# An antibody Fv against a Clostridium DUF3006 domain-containing protein

Target sequence: MQYNSNKFIIDRVEGNIAVCEDNKGNMININIKYIIGKIKEGSVIIKKNSLYYIDENLTKKRKKEIEELVKGLWVE

Starting Fv, with heavy (HC) and light (LC) chains each numbered sequentially: VH: QVQLQQWGAGLLKPSETLSLTCAVYGGSEGVPFDSWIRQPPGKGLEWIGEINPAWRLFYNPSLKSRVTMSVDTSKNQFSLKVSSVTAADTAVYFCARLDLGEDGTMVWGKGTTVTVSS VL: QSVLTQPPSASGTPGQRVSISCSGSSSNIGAEDVWWYQQLPGTAPKLLIFNNNKRPSGVPDRFSGSKSGTSASLAISGLRSEDEADYYCAALELFTSHTVFGTGTKVTVL

Predicted starting complex, target first:
């Protein structure tokens, strides 16, 4: 089962480099030359062959999950 | 099959602007990178720049101040301009399309010989 | 600007194996995949190897690529007269996102 090994989260962008977190929590550098879609911090990207694709649905889902977690901490 | 046809003026005087165009014929299923590469007489290859599938431009830093690439999507063409040419810009200029699908495919134009007179 | 270093020439007889080295640095070959191009006399280059060791459709399996550390190698097994050409390695320079070509190797078939 290799699904999560192809998923990365953009932590930050420094010049032409997206510093990304892999499924094990390791940080790796991905050149934006190979990223397809609008790049921003917190985006979820999926590797397919030699390219990385912004997944808008997973990005929105992750953003919502973080917002709900923050709301829960605030109420508590 | 993807084919590239390139054209532009081949003889320039110093300080003029080199302008080349590359037309892409045929479809592909992949995600294309469009690039320009040059080769001075008797020398090796020098990458000039490319347009990636997300429309981001990347240029050779040594040429960046003088180079502009552009795309005309309605005509399926991409172009190169090199300003302020000198004899050092004399070369064969190639356009190329790289399709990074499952199986990596690259097609090159036949080249345009550009000579900058002294 | 960075340059990838190749031997200027290599030679062999038909049927032999020829290897071409390509030496770079931690910011190019050490960080990014290596590509190889073949240029027959008087023609445009063509892609021979991408992503270190992958062949595009139509490239014979007697061409193979490998990478270790900051160096890469192209091997031509079963050398044929039509393999007489110039060969260039290439890699992306990590932080500037520009492609750097090797100095080129002329392969001669004796």
């Amino acid at each position: 089962m290799q699904y999560n090994s192809n998923k990365f989260i953009i932590d930050r962008v420094e010049g032409n480099i997206a510093v990304c977190e892999d499924n094990k929590g390791n940080m790796i550098n991905i050149n934006i030359k190979y990223i397809i879609g609008k790049i921003k911090e917190g985006s979820v990207i999926i590797k397919k062959n030699s390219l990385y694709y912004i997944d808008e649905n997973l990005t929105k889902k992750r953003k919502k999950e973080i917002e709900e977690l923050v709301k829960g901490l605030w109420v508590e | 099959q993807v084919q590239l046809q390139q054209w532009g003026a081949g003889l320039l005087k110093p300080s003029e602007t080199l302008s080349l165009t590359c037309a892409v014929y045929g479809g592909s299923e992949g995600v294309p990178f469009d690039s320009w590469i040059r080769q001075p007489p008797g020398k090796g290859l020098e990458w000039i720049g490319e347009i990636n599938p997300a429309w981001r431009l990347f240029y050779n830093p040594s040429l960046k101040s003088r180079v502009t690439m552009s795309v005309d999507t309605s005509k399926n063409q991409f172009s190169l301009k090199v300003s302020s040419v000198t004899a050092a810009d004399t070369a064969v200029y190639f356009c190329a399309r790289l399709d990074l699908g499952e199986d990596g495919t690259m097609v090159w134009g036949k080249g345009t010989t550009v000579t900058v007179s002294s | 600007q960075s340059v990838l270093t190749q031997p200027p020439s290599a030679s062999g007889t038909p049927g032999q194996r020829v290897s071409i080295s390509c030496s770079g640095s931690s910011s190019n070959i050490g960080a990014e995949d290596v590509w190889w191009y073949q240029q027959l006399p008087g023609t445009a280059p063509k892609l021979l190897i991408f992503n270190n060791n992958k062949r595009p459709s139509g490239v014979p399996d007697r061409f193979s690529g490998s990478k270790s550390g900051t160096s890469a190698s192209l091997a031509i097994s079963g050398l044929r007269s039509e393999d007489e050409a110039d060969y260039y390695c290439a890699a992306l320079e990590l932080f500037t996102s520009h492609t750097v070509f090797g100095t080129g190797t002329k392969v001669t078939v004796l």

All structures are predictions, and every change in binding is a computational model's assessment of them, not a measurement.

## The heavy-chain loops

The first variant pairs HC E50→R with HC F58→L in CDR-H2, and predicted binding is sharply reduced. Originally, the glutamate forms a salt bridge with target K33, while the phenylalanine lies against target I32 and K33. The altered Fv cannot be placed reliably. Repulsion between arginine and lysine is a plausible cause, though the swaps are not separated. The starting Fv remains the working design.

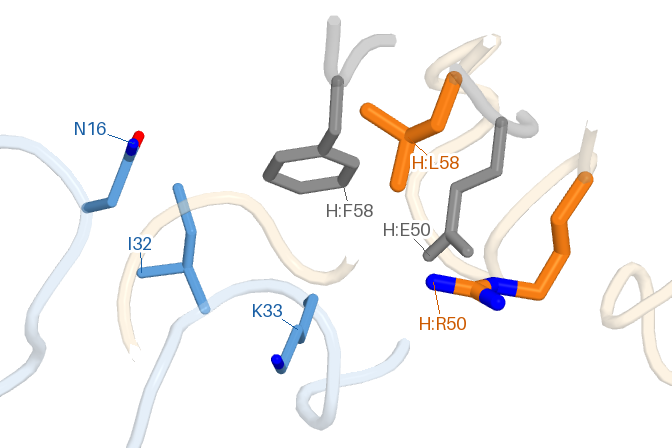
HC E50→R and HC F58→L near target N16, I32 and K33, with old side chains gray, new ones orange and target residues blue. Only one of the repeated predictions is pictured each time, with dashes for its possible hydrogen bonds; the description keeps to bonds found in a majority of the models.

HC G101→R, in CDR-H3, leaves predicted binding essentially unchanged and is not kept. A glancing contact with target N49 becomes a backbone hydrogen bond, and nearby packing shifts, without evident net benefit.

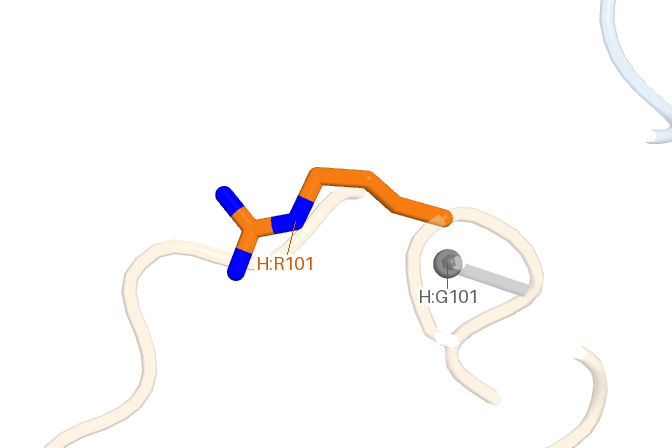
HC G101→R, with no target residue near enough to draw.

With HC A54→N in CDR-H2, predicted binding is improved. Alanine only brushes the target's I35–G37 loop, whereas asparagine hydrogen-bonds to the backbone of I35 and G37. Its amide probably suits these exposed peptide groups. HC F33 and HC L100 also gain packing, although HC R56 gives up contacts, including its own bond to target I35. This variant becomes the working design.

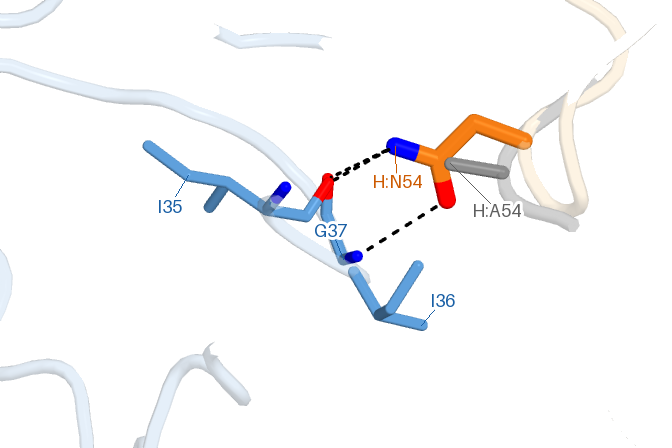
HC A54→N beside target I35, I36 and G37.

## Around the target's short helix and adjoining strands

Combining LC F95→I and LC T96→H in CDR-L3 gives a variant that underperforms in silico. The phenylalanine grazes target N16 and I17, while isoleucine finds no lasting contact; histidine, like threonine, only skims N16. The cost may be indirect, since neighboring LC S97 loses its backbone hydrogen bond to target K33.

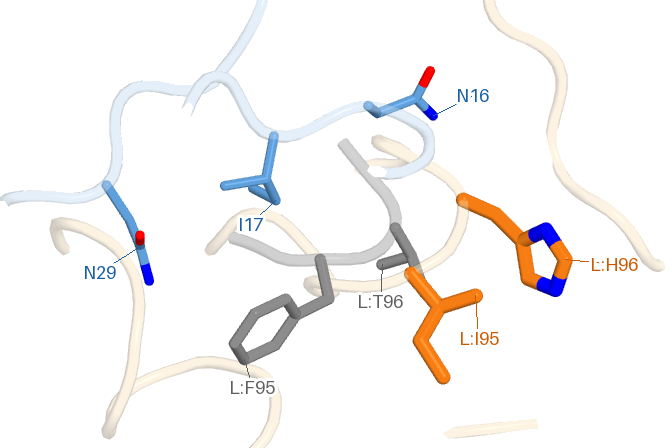
LC F95→I and LC T96→H near target N16, I17 and N29.

HC F33→Q, in CDR-H1, greatly reduces predicted binding. The aromatic ring rests against target K33, Y34 and L51, and with glutamine no dependable binding arrangement emerges. A flexible polar amide is probably a poor substitute for a broad nonpolar face bridging helix and strand.

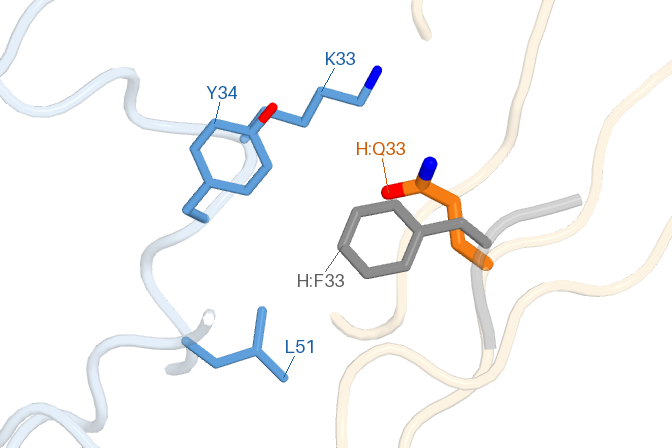
HC F33→Q with target K33, Y34 and L51.

Predicted binding is about the same after LC L94→I in CDR-L3. Both isomers lie against target I17 and make a backbone hydrogen bond to target N31, as befits a conservative swap. The working design keeps leucine.

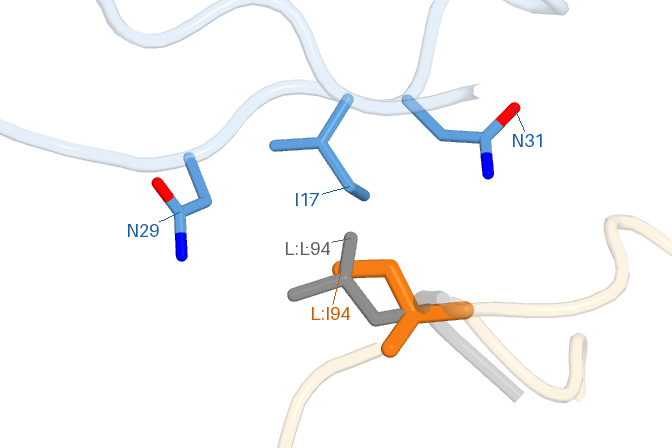
LC L94→I beside target I17, N29 and N31.

In the same loop, LC L92→Q underperforms in silico. Leucine nestles against target N31, K33 and Y34. Glutamine adds a hydrogen bond to K33 but loses N31, and HC E50 loses its packing with K33. The new bond may not repay the cost of removing an amide from water.

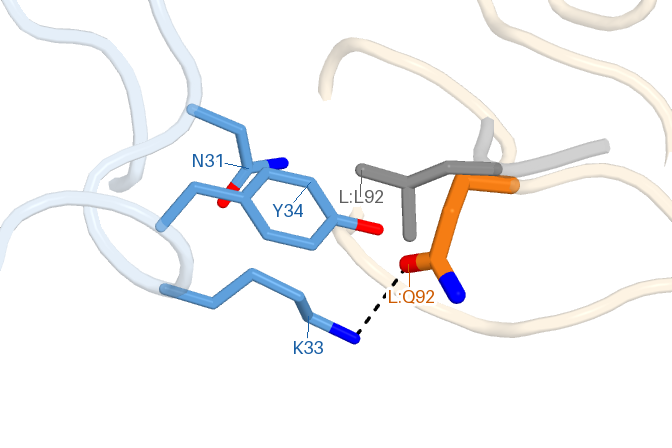
LC L92→Q near target N31, K33 and Y34.

HC V31→W in CDR-H1, together with LC L92→V, leaves predicted binding level. Tryptophan extends the contact with target L51 to I36 and Y53, while the shorter LC side chain scarcely reaches target N31, K33 and Y34. A gain may offset a loss, but neither swap is tested alone, and neither is kept.

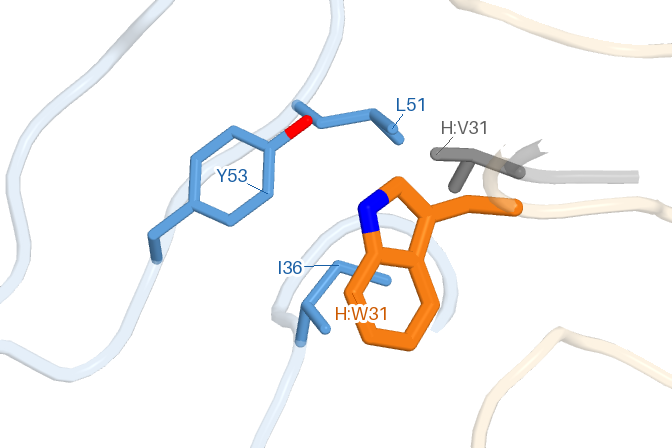
HC V31→W with target I36, L51 and Y53.

LC L94→S makes no appreciable difference to predicted binding. Serine gives up leucine's contact with target I17 but preserves the backbone hydrogen bond to target N31, suggesting that the main chain matters more here than nonpolar packing. The swap is not adopted.

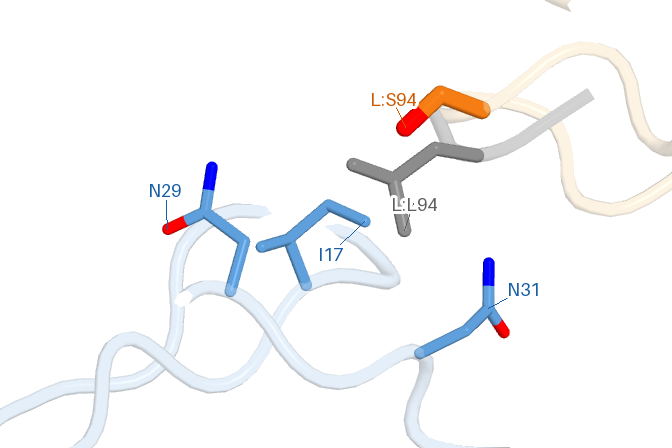
LC L94→S near target I17, N29 and N31.

Predicted binding is reduced by HC F58→T. The ring leans on target K33 in the working design, whereas threonine has no persistent partner. HC N52 also loses its hydrogen bond to the K33 backbone. The small polar side chain probably cannot cover the lysine's hydrocarbon stem, and new LC contacts with target N16 and N31 apparently do not compensate.

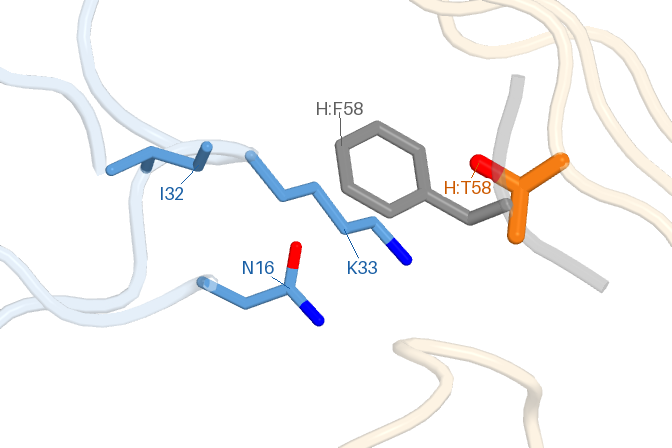
HC F58→T beside target N16, I32 and K33.

The LC L92→W variant underperforms in silico by a wide margin. Of leucine's contacts with target N31, K33 and Y34, tryptophan retains only K33, and HC F33, HC E50 and LC S97 each lose some packing. The indole seems too bulky, disturbing both chains around the helix.

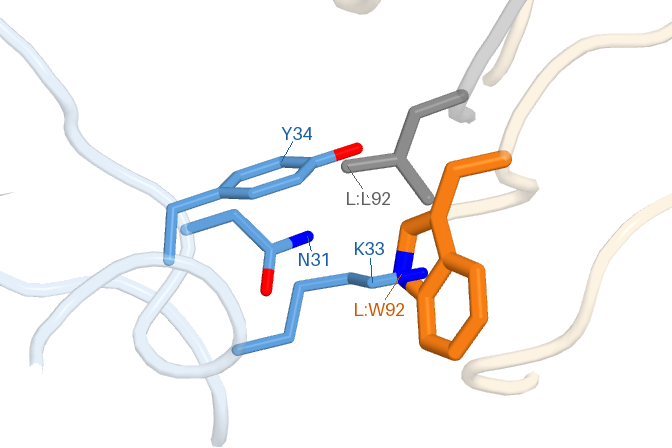
LC L92→W with target N31, K33 and Y34.

## The CDR3 loops and CDR-H2

With HC E102→D in CDR-H3, predicted binding is effectively unchanged. Either acidic side chain only grazes target N49, so shortening it probably alters little at the interface. Glutamate stays.

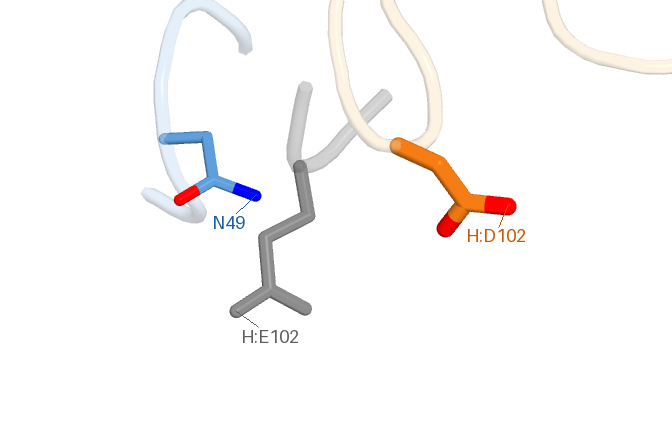
HC E102→D near target N49.

Making LC L92→Y and LC L94→W together reduces predicted binding severely. The leucines between them cover target I17, N31, K33 and Y34, but the aromatic pair yields no trustworthy model of the complex. Crowding at LC position 92 would agree with the earlier tryptophan result, though either swap could contribute.

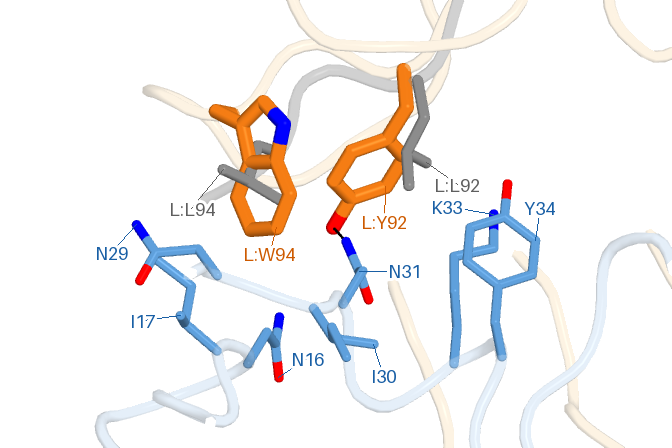
LC L92→Y and LC L94→W among target residues including I17, N31, K33 and Y34.

HC P53→I, in CDR-H2, underperforms in silico. Proline sits against target I36, which isoleucine hardly meets. HC F33 and HC L100 also lose target Y34, and LC S97 loses its backbone bond to target K33. Proline's constrained ring may hold the loop in a shape that seats the wider interface.

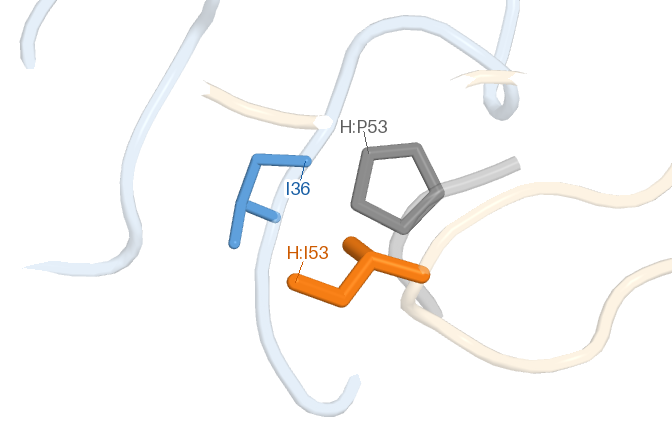
HC P53→I beside target I36.

After HC G101→L, predicted binding is reduced. Like arginine before it, leucine turns glycine's faint contact with target N49 into a backbone hydrogen bond. Since arginine is tolerated, the contacts do not explain this decline.

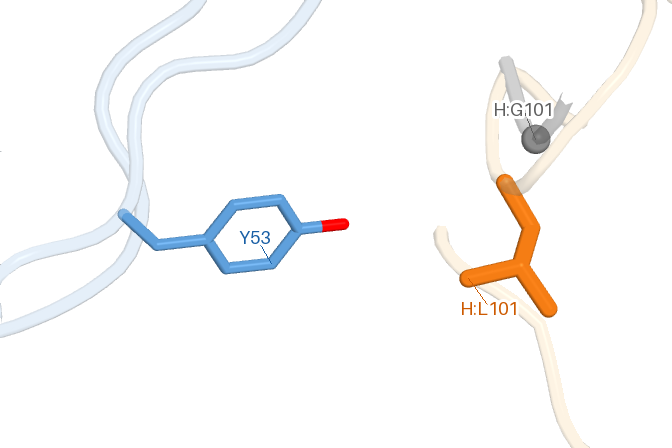
HC G101→L with target Y53.

LC S97→R, in CDR-L3, underperforms heavily in silico. Serine fits closely against target N16, hydrogen-bonds to N16 and N31, and makes a backbone bond to K33. With arginine, the Fv's placement becomes uncertain. A long, charged side chain probably cannot fit this compact polar network.

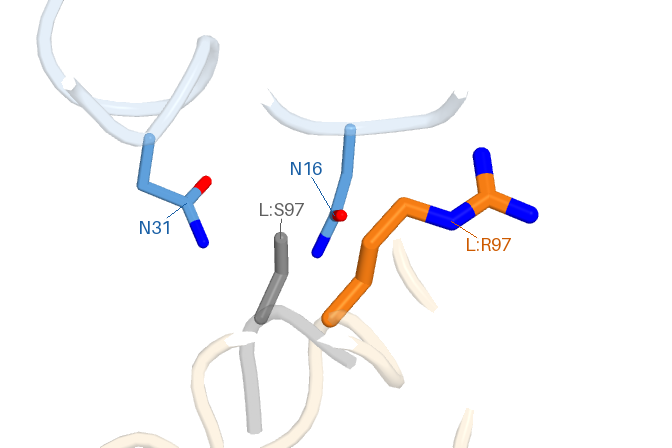
LC S97→R near target N16 and N31.

Pairing HC L100→F with HC G104→I in CDR-H3 gives a variant that outperforms the working design in silico. Phenylalanine keeps leucine's contacts with target S50 and L51 but loses Y34. Isoleucine lightly meets target S50, where glycine has no lasting contact, and HC E50 loses packing against target K33 while keeping its salt bridge. Better nonpolar fit or a stiffer loop could help, but the contacts offer no clear explanation, and neither swap can be credited alone. Both are carried forward.

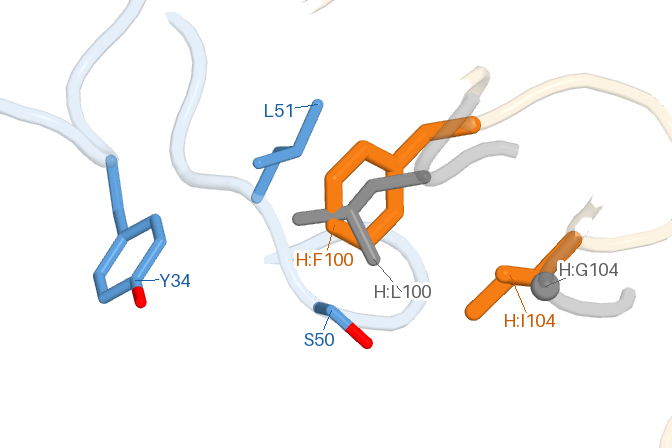
HC L100→F and HC G104→I beside target Y34, S50 and L51.

## The whole interface

The best design carries HC A54→N, HC L100→F and HC G104→I. It far outperforms the starting Fv in silico, and its interface is predicted with moderate confidence.

Final sequence: VH: QVQLQQWGAGLLKPSETLSLTCAVYGGSEGVPFDSWIRQPPGKGLEWIGEINPNWRLFYNPSLKSRVTMSVDTSKNQFSLKVSSVTAADTAVYFCARLDFGEDITMVWGKGTTVTVSS VL: QSVLTQPPSASGTPGQRVSISCSGSSSNIGAEDVWWYQQLPGTAPKLLIFNNNKRPSGVPDRFSGSKSGTSASLAISGLRSEDEADYYCAALELFTSHTVFGTGTKVTVL

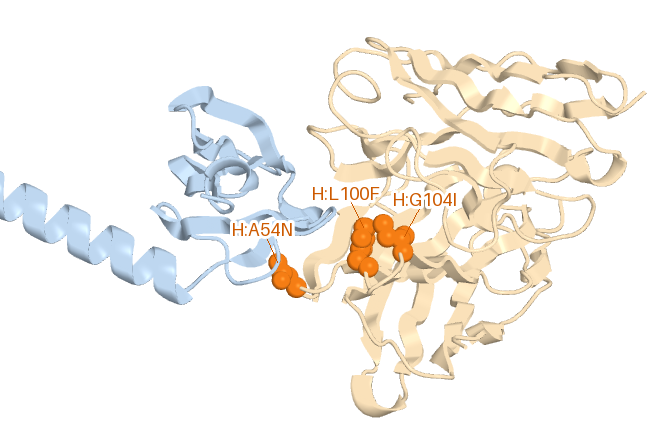
The final complex, with the target pale blue, the binder pale orange, and the changed side chains HC N54, F100 and I104 as orange spheres.

The predictions favor a binder that surrounds target K33 and its helix with aromatic rings at HC 33 and 58, a medium-sized aliphatic side chain at LC 92, and an acidic partner at HC 50, although that charge is only tested in a paired swap. On either side, they favor compact hydrogen-bonding residues: serine at LC 97 for target N16 and N31, and asparagine at HC 54 for the backbone of target I35 and G37. Proline is preferred at HC 53, as is the combination of HC F100 and I104 near target S50 and L51.

LC 94 tolerates isoleucine or serine, and HC 102 accepts either acid. The predictions argue against polar replacements for the rings around the helix, large aromatics or glutamine at LC 92, arginine at LC 97 and probably HC 50, leucine at HC 101, and the LC I95 and H96 pair. An added hydrogen bond is not enough by itself to improve predicted binding, and the favored designs keep the close fit around the helix largely intact.